# Reading a nanobody interface with Spiroplasma thioredoxin

The nanobody studied here covers the surface of Spiroplasma thioredoxin around its WCGPC active-site motif. This surface includes the motif's tryptophan and proline, neighbouring loops with exposed backbone, and part of a flanking helix. All structures and outcomes described here are computed, and none has been tested by experiment.

Target sequence: MHNESKIKHINSITEVDQLLNSGKITVIDFSAEWCGPCKMLGPRFEKVANDTKHNNINFIKIDVDSAKELANKYEIQSIPTLIYFNKKGKEVKKTFGLVAEKDINNIIEEIEKEK

Starting nanobody: EVQLVESGGGLVQPGGSLRLSCAASGFSDIRRSSIHWVRRAPGKGEELVARIQVFLGRTYYADSVKGRFTISADISKNTAYLQMNSLRVEDTAVYYCARRNVELGSPGDPNGRLHWGQGTLVTVSS

Computed backbone of the complex, before any changes:
């Protein structure tokens, strides 16, 4: 159903680092298959990612079970966790737990105002 | 409902070792848990001694116990452990196991509620 997703499923530190150095805003969803709130967040994250106004943004989903090294690097303590990186690859925001689609959009818009 | 039962406390001489267990009873899956060991010494407040995020195996230790205590979990037994080596008199306390669900459901509750066991007494004395 959502096979046209712009979300990249990544389990490699190297791939994440490459995207963070791409000059684009990056948003990472740390999730797991067994996590109920993560399953609720998934469609919201997908909808934000597929919005054409976000075509120049990297949207990443990381499964913490298959990418524990990434979850440890970013000090994940709960799921779902969204981490936002600006165009320079610097972390500027984290949100914890289930969030509304609107909240994701608002954070992205604030980051887009940065130079 | 998750219930936590601590065991393994007792009287031990300085320099000795003890292993505390925190068994989750019922249908709980501790993979979904952050397990905390917290101690209360006589006349003192609470101190977070160690924490493990079971789904990651990621650990935290208080400076006072770092290098001497090791927290671990066995998912198949639904049990967390605190191995306490090189025990000192100041480690004397009631030790509590506490659990927080790592699945956060809404923006208004980013930190799940801690659920506590009843505690187990550790006495380190000559």
């Amino acid at each position: 159903m959502h096979n046209e997703s712009k979300i990249k499923h990544i389990n490699s530190i190297t791939e994440v680092d490459q995207l963070l150095n791409s000059g684009k805003i990056t948003v990472i969803d740390f999730s797991a298959e067994w996590c109920g709130p993560c399953k609720m967040l998934g469609p919201r994250f997908e909808k934000v990612a597929n919005d054409t106004k976000h075509n120049n943004i990297n949207f990443i989903k990381i499964d913490v079970d298959s990418a524990k090294e990434l979850a440890n690097k970013y000090e994940i303590q709960s799921i779902p966790t969204l981490i936002y990186f600006n165009k320079k690859g610097k972390e500027v925001k984290k949100t914890f737990g289930l969030v509304a689609e609107k909240d994701i959009n608002n954070i992205i818009e604030e980051i887009e105002k940065e130079k | 409902e998750v219930q936590l039962v601590e065991s393994g406390g007792g009287l031990v001489q300085p320099g000795g070792s003890l292993r505390l267990s925190c068994a989750a009873s019922g249908f709980s899956d501790i993979r979904r848990s952050s397990i905390h060991w917290v101690r209360r010494a006589p006349g003192k407040g609470e101190e977070l001694v160690a924490r493990i995020q079971v789904f990651l195996g990621r650990t935290y230790y208080a400076d006072s116990v770092k290098g001497r205590f090791t927290i671990s979990a066995d998912i198949s037994k639904n049990t967390a452990y605190l191995q306490m080596n090189s025990l000192r008199v100041e480690d004397t306390a009631v030790y509590y196991c506490a659990r927080r669900n790592v699945e956060l459901g809404s923006p208004g509750d980013p930190n799940g509620r801690l659920h506590w066991g009843q505690g187990t007494l550790v006495t380190v004395s000559s």

Residues are numbered sequentially along each chain, without an antibody numbering scheme. In the starting model, the binder's CDR1 loop rests on target W34, while CDR2 reaches from W34 to the region between V64 and Q77. CDR3 lies across the active site and the target loops bearing I79 and L98. Each trial makes one or more replacements in the parent, meaning the best design so far, and is judged against it.

## Trial 1: R31H

Binder R31, in CDR1, lies against target W34 and is replaced by histidine. Predicted affinity is essentially unchanged, and the parent stays. H31 rests on the same tryptophan, which suggests that either flat group, guanidinium or imidazole, can supply this contact.

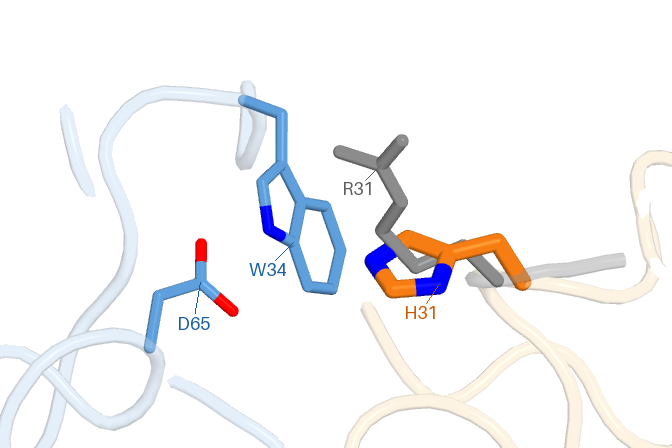
R31H is shown near target W34 and D65, with the old side chain in gray, the new one in orange and target residues in blue. Dashes in these pictures mark polar contacts in a single prediction; a bond that most other predictions lack is treated as absent in the text.

## Trial 2: E103S

Binder E103, in CDR3, fits against target W34, C35 and P37 and hydrogen bonds to the backbone of G36. With serine here, the modelled interaction gets much weaker, and the replacement is dropped. The variant cannot be placed reliably on the target. Serine is probably too short both to cover the motif and to reach its backbone.

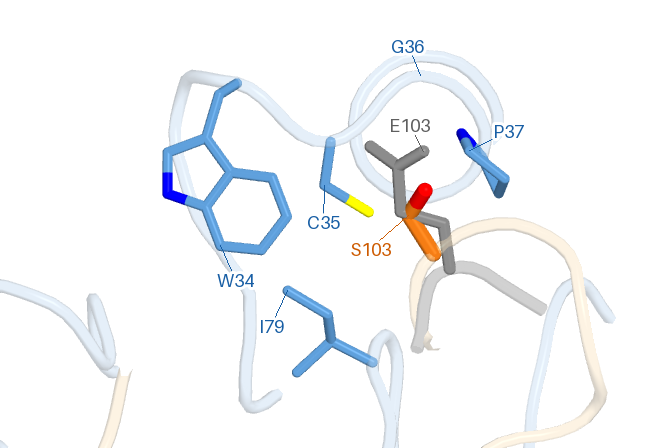
E103S is overlaid on the parent's pose, beside target W34, C35, G36, P37 and I79.

## Trial 3: F55Y

The ring of binder F55, in CDR2, touches target W34 and V64, and its backbone hydrogen bonds to K68. Tyrosine adds a hydroxyl to that ring. The variant is a poorer predicted binder, so F55 stays. Its pose is uncertain, but a polar tip may be hard to accommodate on this nonpolar patch.

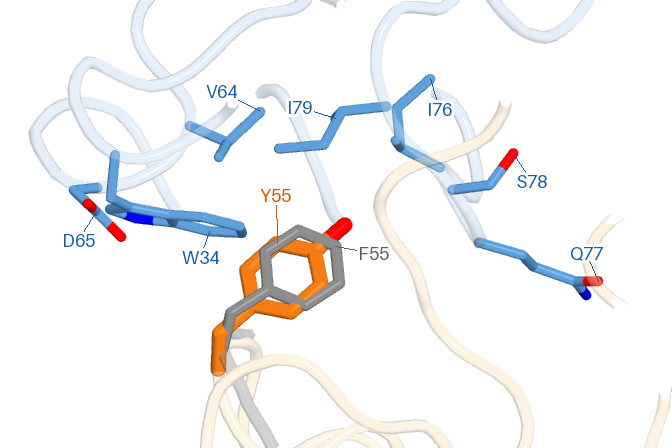
F55Y is shown with target W34, V64, D65, I76, Q77, S78 and I79.

## Trial 4: G105Y and P110L

Both replacements fall in CDR3, where binder G105 only grazes target P37 and L98, and P110 makes no lasting contact. Predicted affinity increases greatly, and this variant becomes the parent.

Y105 now covers target G36, P37 and M40, while L110 meets target F96. Binder G108 also gains a hydrogen bond between its backbone and that of F96. The new side chains probably bury more nonpolar surface, and removing proline may let the loop settle differently. Because the replacements arrive together, this trial cannot divide the credit.

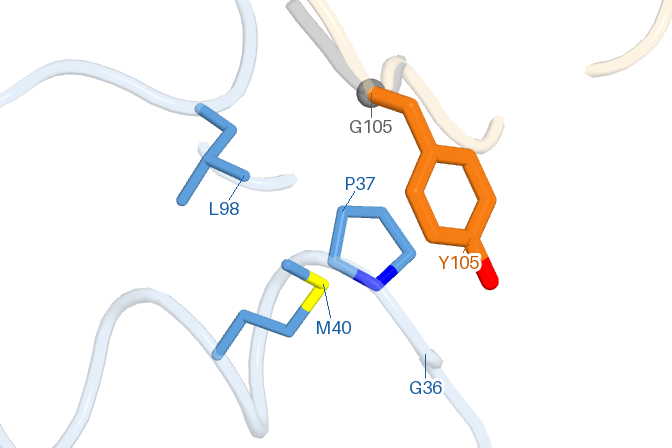
G105Y is shown with target G36, P37, M40 and L98.

## Trial 5: Y105I

Isoleucine replaces binder Y105, whose ring spans target G36, P37 and M40. The modelled interaction gets weaker, and tyrosine is retained. I105 only brushes target P37 and L98. Hydrophobic character alone seems insufficient, perhaps because a short, branched side chain lacks the ring's reach.

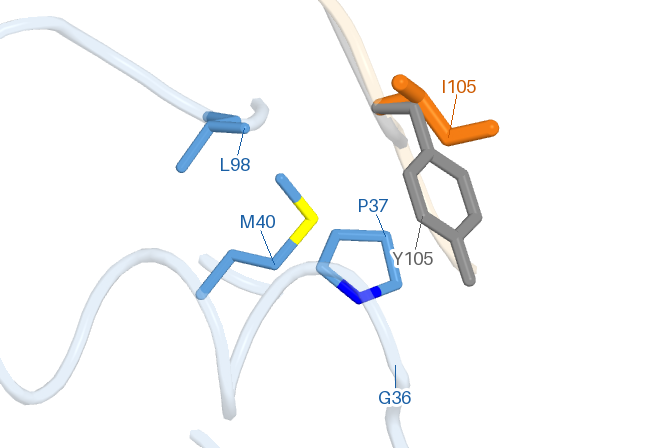
Y105I is shown with target G36, P37, M40 and L98.

## Trial 6: R58Y and L104A

Binder R58, in CDR2, lies against target E75 and hydrogen bonds to the I76 backbone. Binder L104, in CDR3, contacts target S78, F96 and G97, and its backbone pairs with those of I79 and L98. Changing them to tyrosine and alanine gives a far poorer predicted binder, and neither replacement is kept.

No dependable pose emerges. Alanine may leave a gap beside the paired backbones, and tyrosine may fail to reproduce arginine's hydrogen bond. Either replacement, or both, could be responsible.

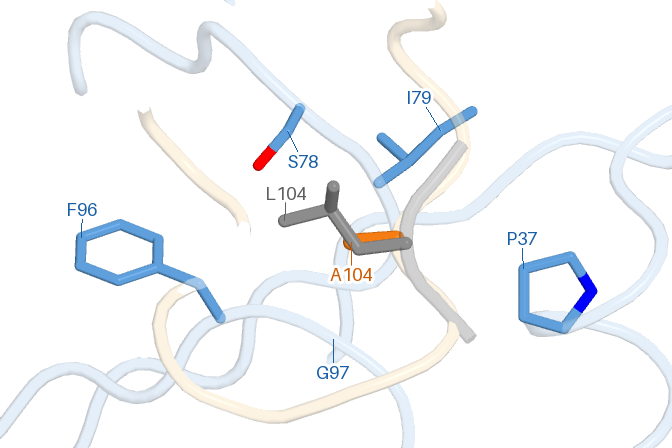
L104A is shown with target P37, S78, I79, F96 and G97.

## Trial 7: Y105L

Leucine takes the place of binder Y105, which sits over target G36, P37 and M40. Predicted affinity decreases, leaving the parent in place. L105 holds on to P37 alone, and a new contact between binder P107 and target V99 evidently does not compensate. Like isoleucine, leucine seems to cover this patch less well than a broad ring does.

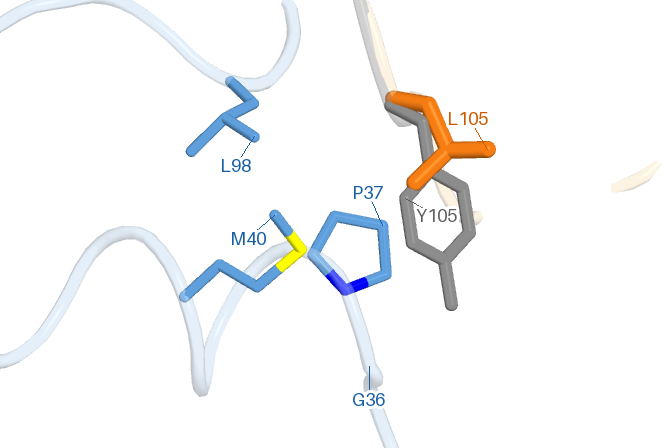
Y105L is shown with target G36, P37, M40 and L98.

## Trial 8: L56Q

Binder L56, in CDR2, leans on A71 in the target's flanking helix and is replaced by glutamine. The modelled interaction gets far weaker, so leucine remains. The variant's placement is too uncertain to assign contacts. A likely cost is that glutamine's amide would give up water to face a methyl group that offers no hydrogen bond in return.

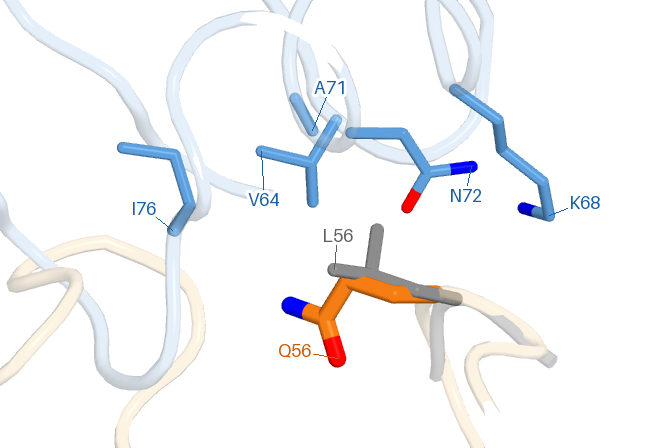
L56Q is overlaid on the parent's pose, beside target V64, K68, A71, N72 and I76.

## Trial 9: R32G and Y105I

Binder R32, in CDR1, rests on target W34 and hydrogen bonds to its backbone, while binder Y105 covers target G36, P37 and M40. With glycine and isoleucine in their places, predicted affinity stays about level, and the parent is kept.

G32 hardly reaches W34, and I105 contacts only P37. Elsewhere, binder R31 gains a salt bridge to target D65, and binder Q53 gains hydrogen bonds to the I76 and Q77 backbones. Binder R58 and L104 lose their respective contacts with target E75 and G97, and binder G108 loses its bond to target F96.

Y105I alone lowers predicted affinity, so R32G appears to offset it, perhaps by letting the binder shift toward new polar contacts. How R32G would fare alone is unknown.

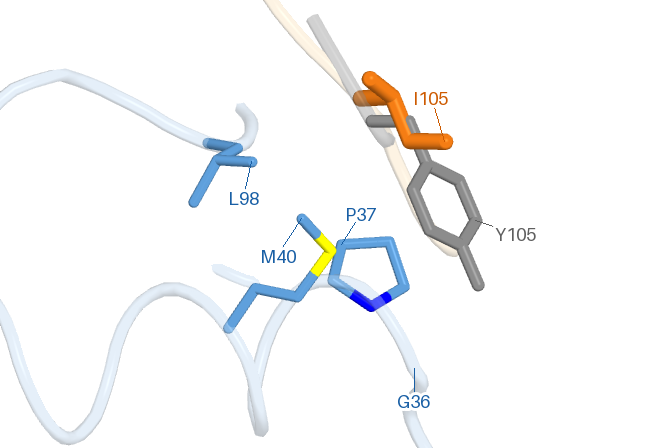
Y105I is shown beside target G36, P37, M40 and L98.

## Trial 10: F55V and Y105I

Two binder rings give way to smaller, branched side chains: F55, which contacts target W34, V64 and K68, and Y105, which contacts target G36, P37 and M40. Predicted affinity decreases sharply, and both replacements are discarded. There is no trustworthy pose to inspect. The loss exceeds that of Y105I alone, suggesting that valine adds a cost by underfilling the space beside W34 and V64.

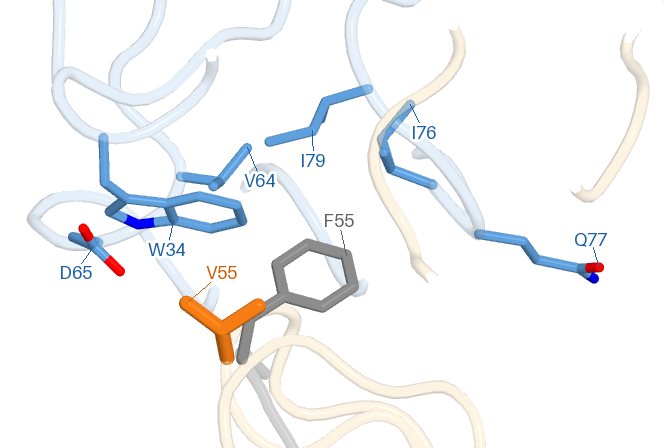
F55V is shown with target W34, V64, D65, I76, Q77 and I79.

## Trial 11: Y105W

Binder Y105, lying on target G36, P37 and M40, is exchanged for the larger tryptophan. The modelled interaction is about as strong as before, so tyrosine stays. W105 covers the same residues, while binder Q53 gains a hydrogen bond to the target Q77 backbone and binder R31 loses contact with target W34. Set beside isoleucine and leucine, this result suggests that a broad aromatic face matters more than tyrosine's hydroxyl.

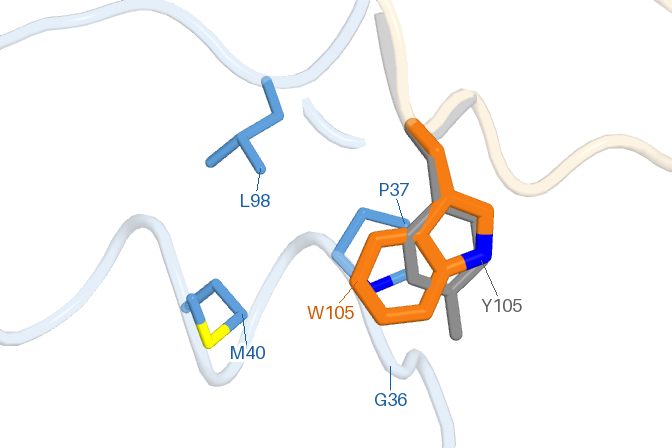
Y105W is shown with target G36, P37, M40 and L98.

## Trial 12: Q53L

In the current parent, binder Q53 of CDR2 makes only glancing contact with target I76 and Q77. Replacing it with leucine gives a better predicted binder, which becomes the parent. L53 settles against Q77. Although that target residue is polar, its side chain has a hydrocarbon stem, and leucine may suit this setting better than an amide with no steady partner.

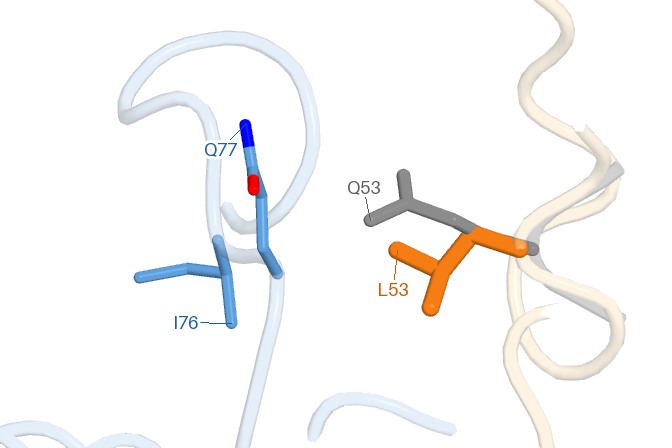
Q53L is shown with target I76 and Q77.

## Trial 13: S34E

Binder S34, in CDR1, has no persistent contact with the target and is replaced by glutamate. The modelled interaction gets stronger, and the replacement is carried forward.

E34 makes no steady target contact either, but binder R100 gains a hydrogen bond to the target Q77 backbone. Direct contacts at position 34 do not explain the gain. One possibility is that the negative charge helps orient R100 from within the nanobody.

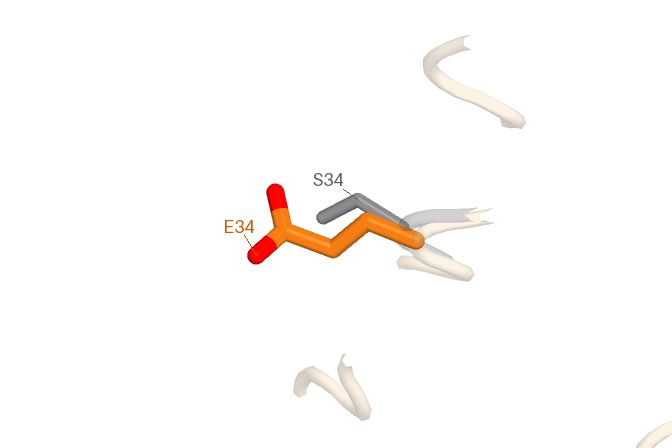
S34E is shown alone, with no target residue close enough to be drawn.

## Trial 14: L110F

Binder L110 touches target F96 and is changed to phenylalanine. Predicted affinity holds roughly steady, and the parent keeps leucine. F110 contacts the same residue, so pairing two aromatic rings seems to add little to the existing nonpolar contact.

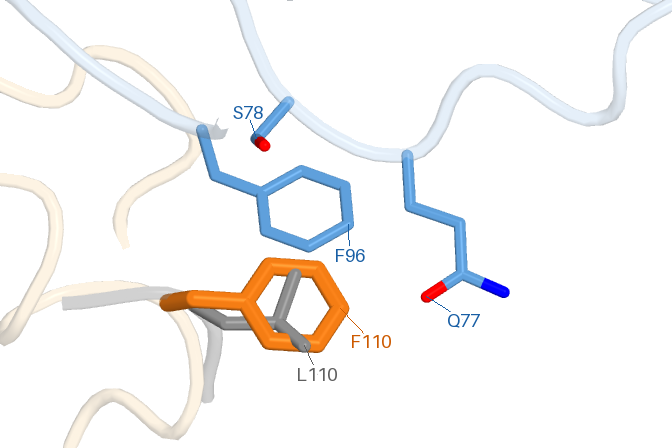
L110F is shown with target Q77, S78 and F96.

## Trial 15: L104I

Binder L104 sits against target S78, F96 and G97, with backbone hydrogen bonds to I79 and L98. Isoleucine moves the side chain's branch closer to the backbone. The variant is a comparable predicted binder, and leucine is retained. I104 loses the F96 contact but preserves the others, including the backbone bonds, which probably explains the tolerance.

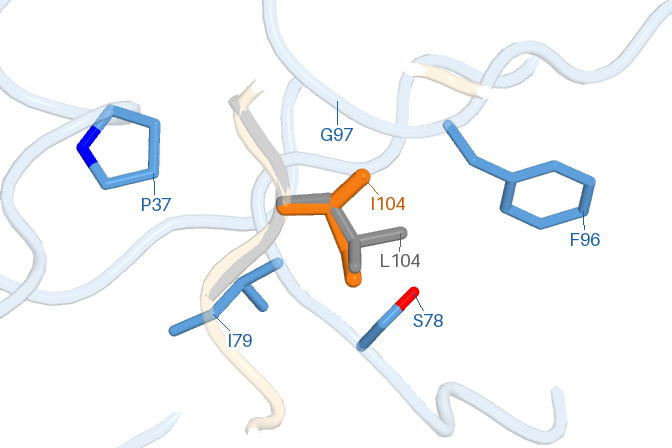
L104I is shown with target P37, S78, I79, F96 and G97.

## The best design

The best design is the variant from trial 13, carrying S34E, Q53L, G105Y and P110L. It is a far better predicted binder than the starting nanobody, and its interface is modelled with confidence.

Final sequence: EVQLVESGGGLVQPGGSLRLSCAASGFSDIRRSEIHWVRRAPGKGEELVARILVFLGRTYYADSVKGRFTISADISKNTAYLQMNSLRVEDTAVYYCARRNVELYSPGDLNGRLHWGQGTLVTVSS

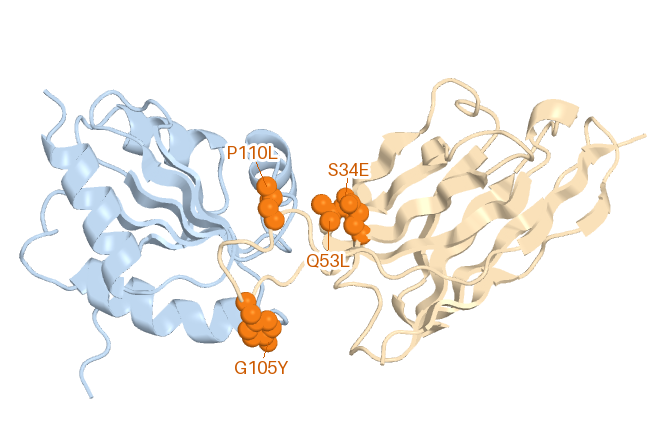
The final complex is shown with the target in pale blue, the binder in pale orange and side chains that differ from the start as orange spheres.

## What this target wants from a binder

The predictions favor a CDR3 that pairs with the target's exposed backbone, through binder V102 and L104 to target I79 and through L104 to target L98. Around this core, they favor glutamate at binder position 103 to reach target G36, and leucine or isoleucine at 104. Tyrosine or tryptophan at 105 covers target G36, P37 and M40, and leucine or phenylalanine at 110 meets target F96.

In CDR2, the predictions favor nonpolar side chains: L53 against target Q77, F55 against W34 and V64, and L56 against K68 and A71. Binder R58 and R100 add hydrogen bonds to the target backbone, and glutamate at binder position 34 appears to help indirectly. The CDR1 contacts with target W34 look more forgiving.

The models argue against serine at binder position 103, added polarity at 55 or 56, and a lone exchange of the ring at 105 for an aliphatic side chain. F55V, R58Y and L104A also warrant caution, although each appears only alongside another replacement.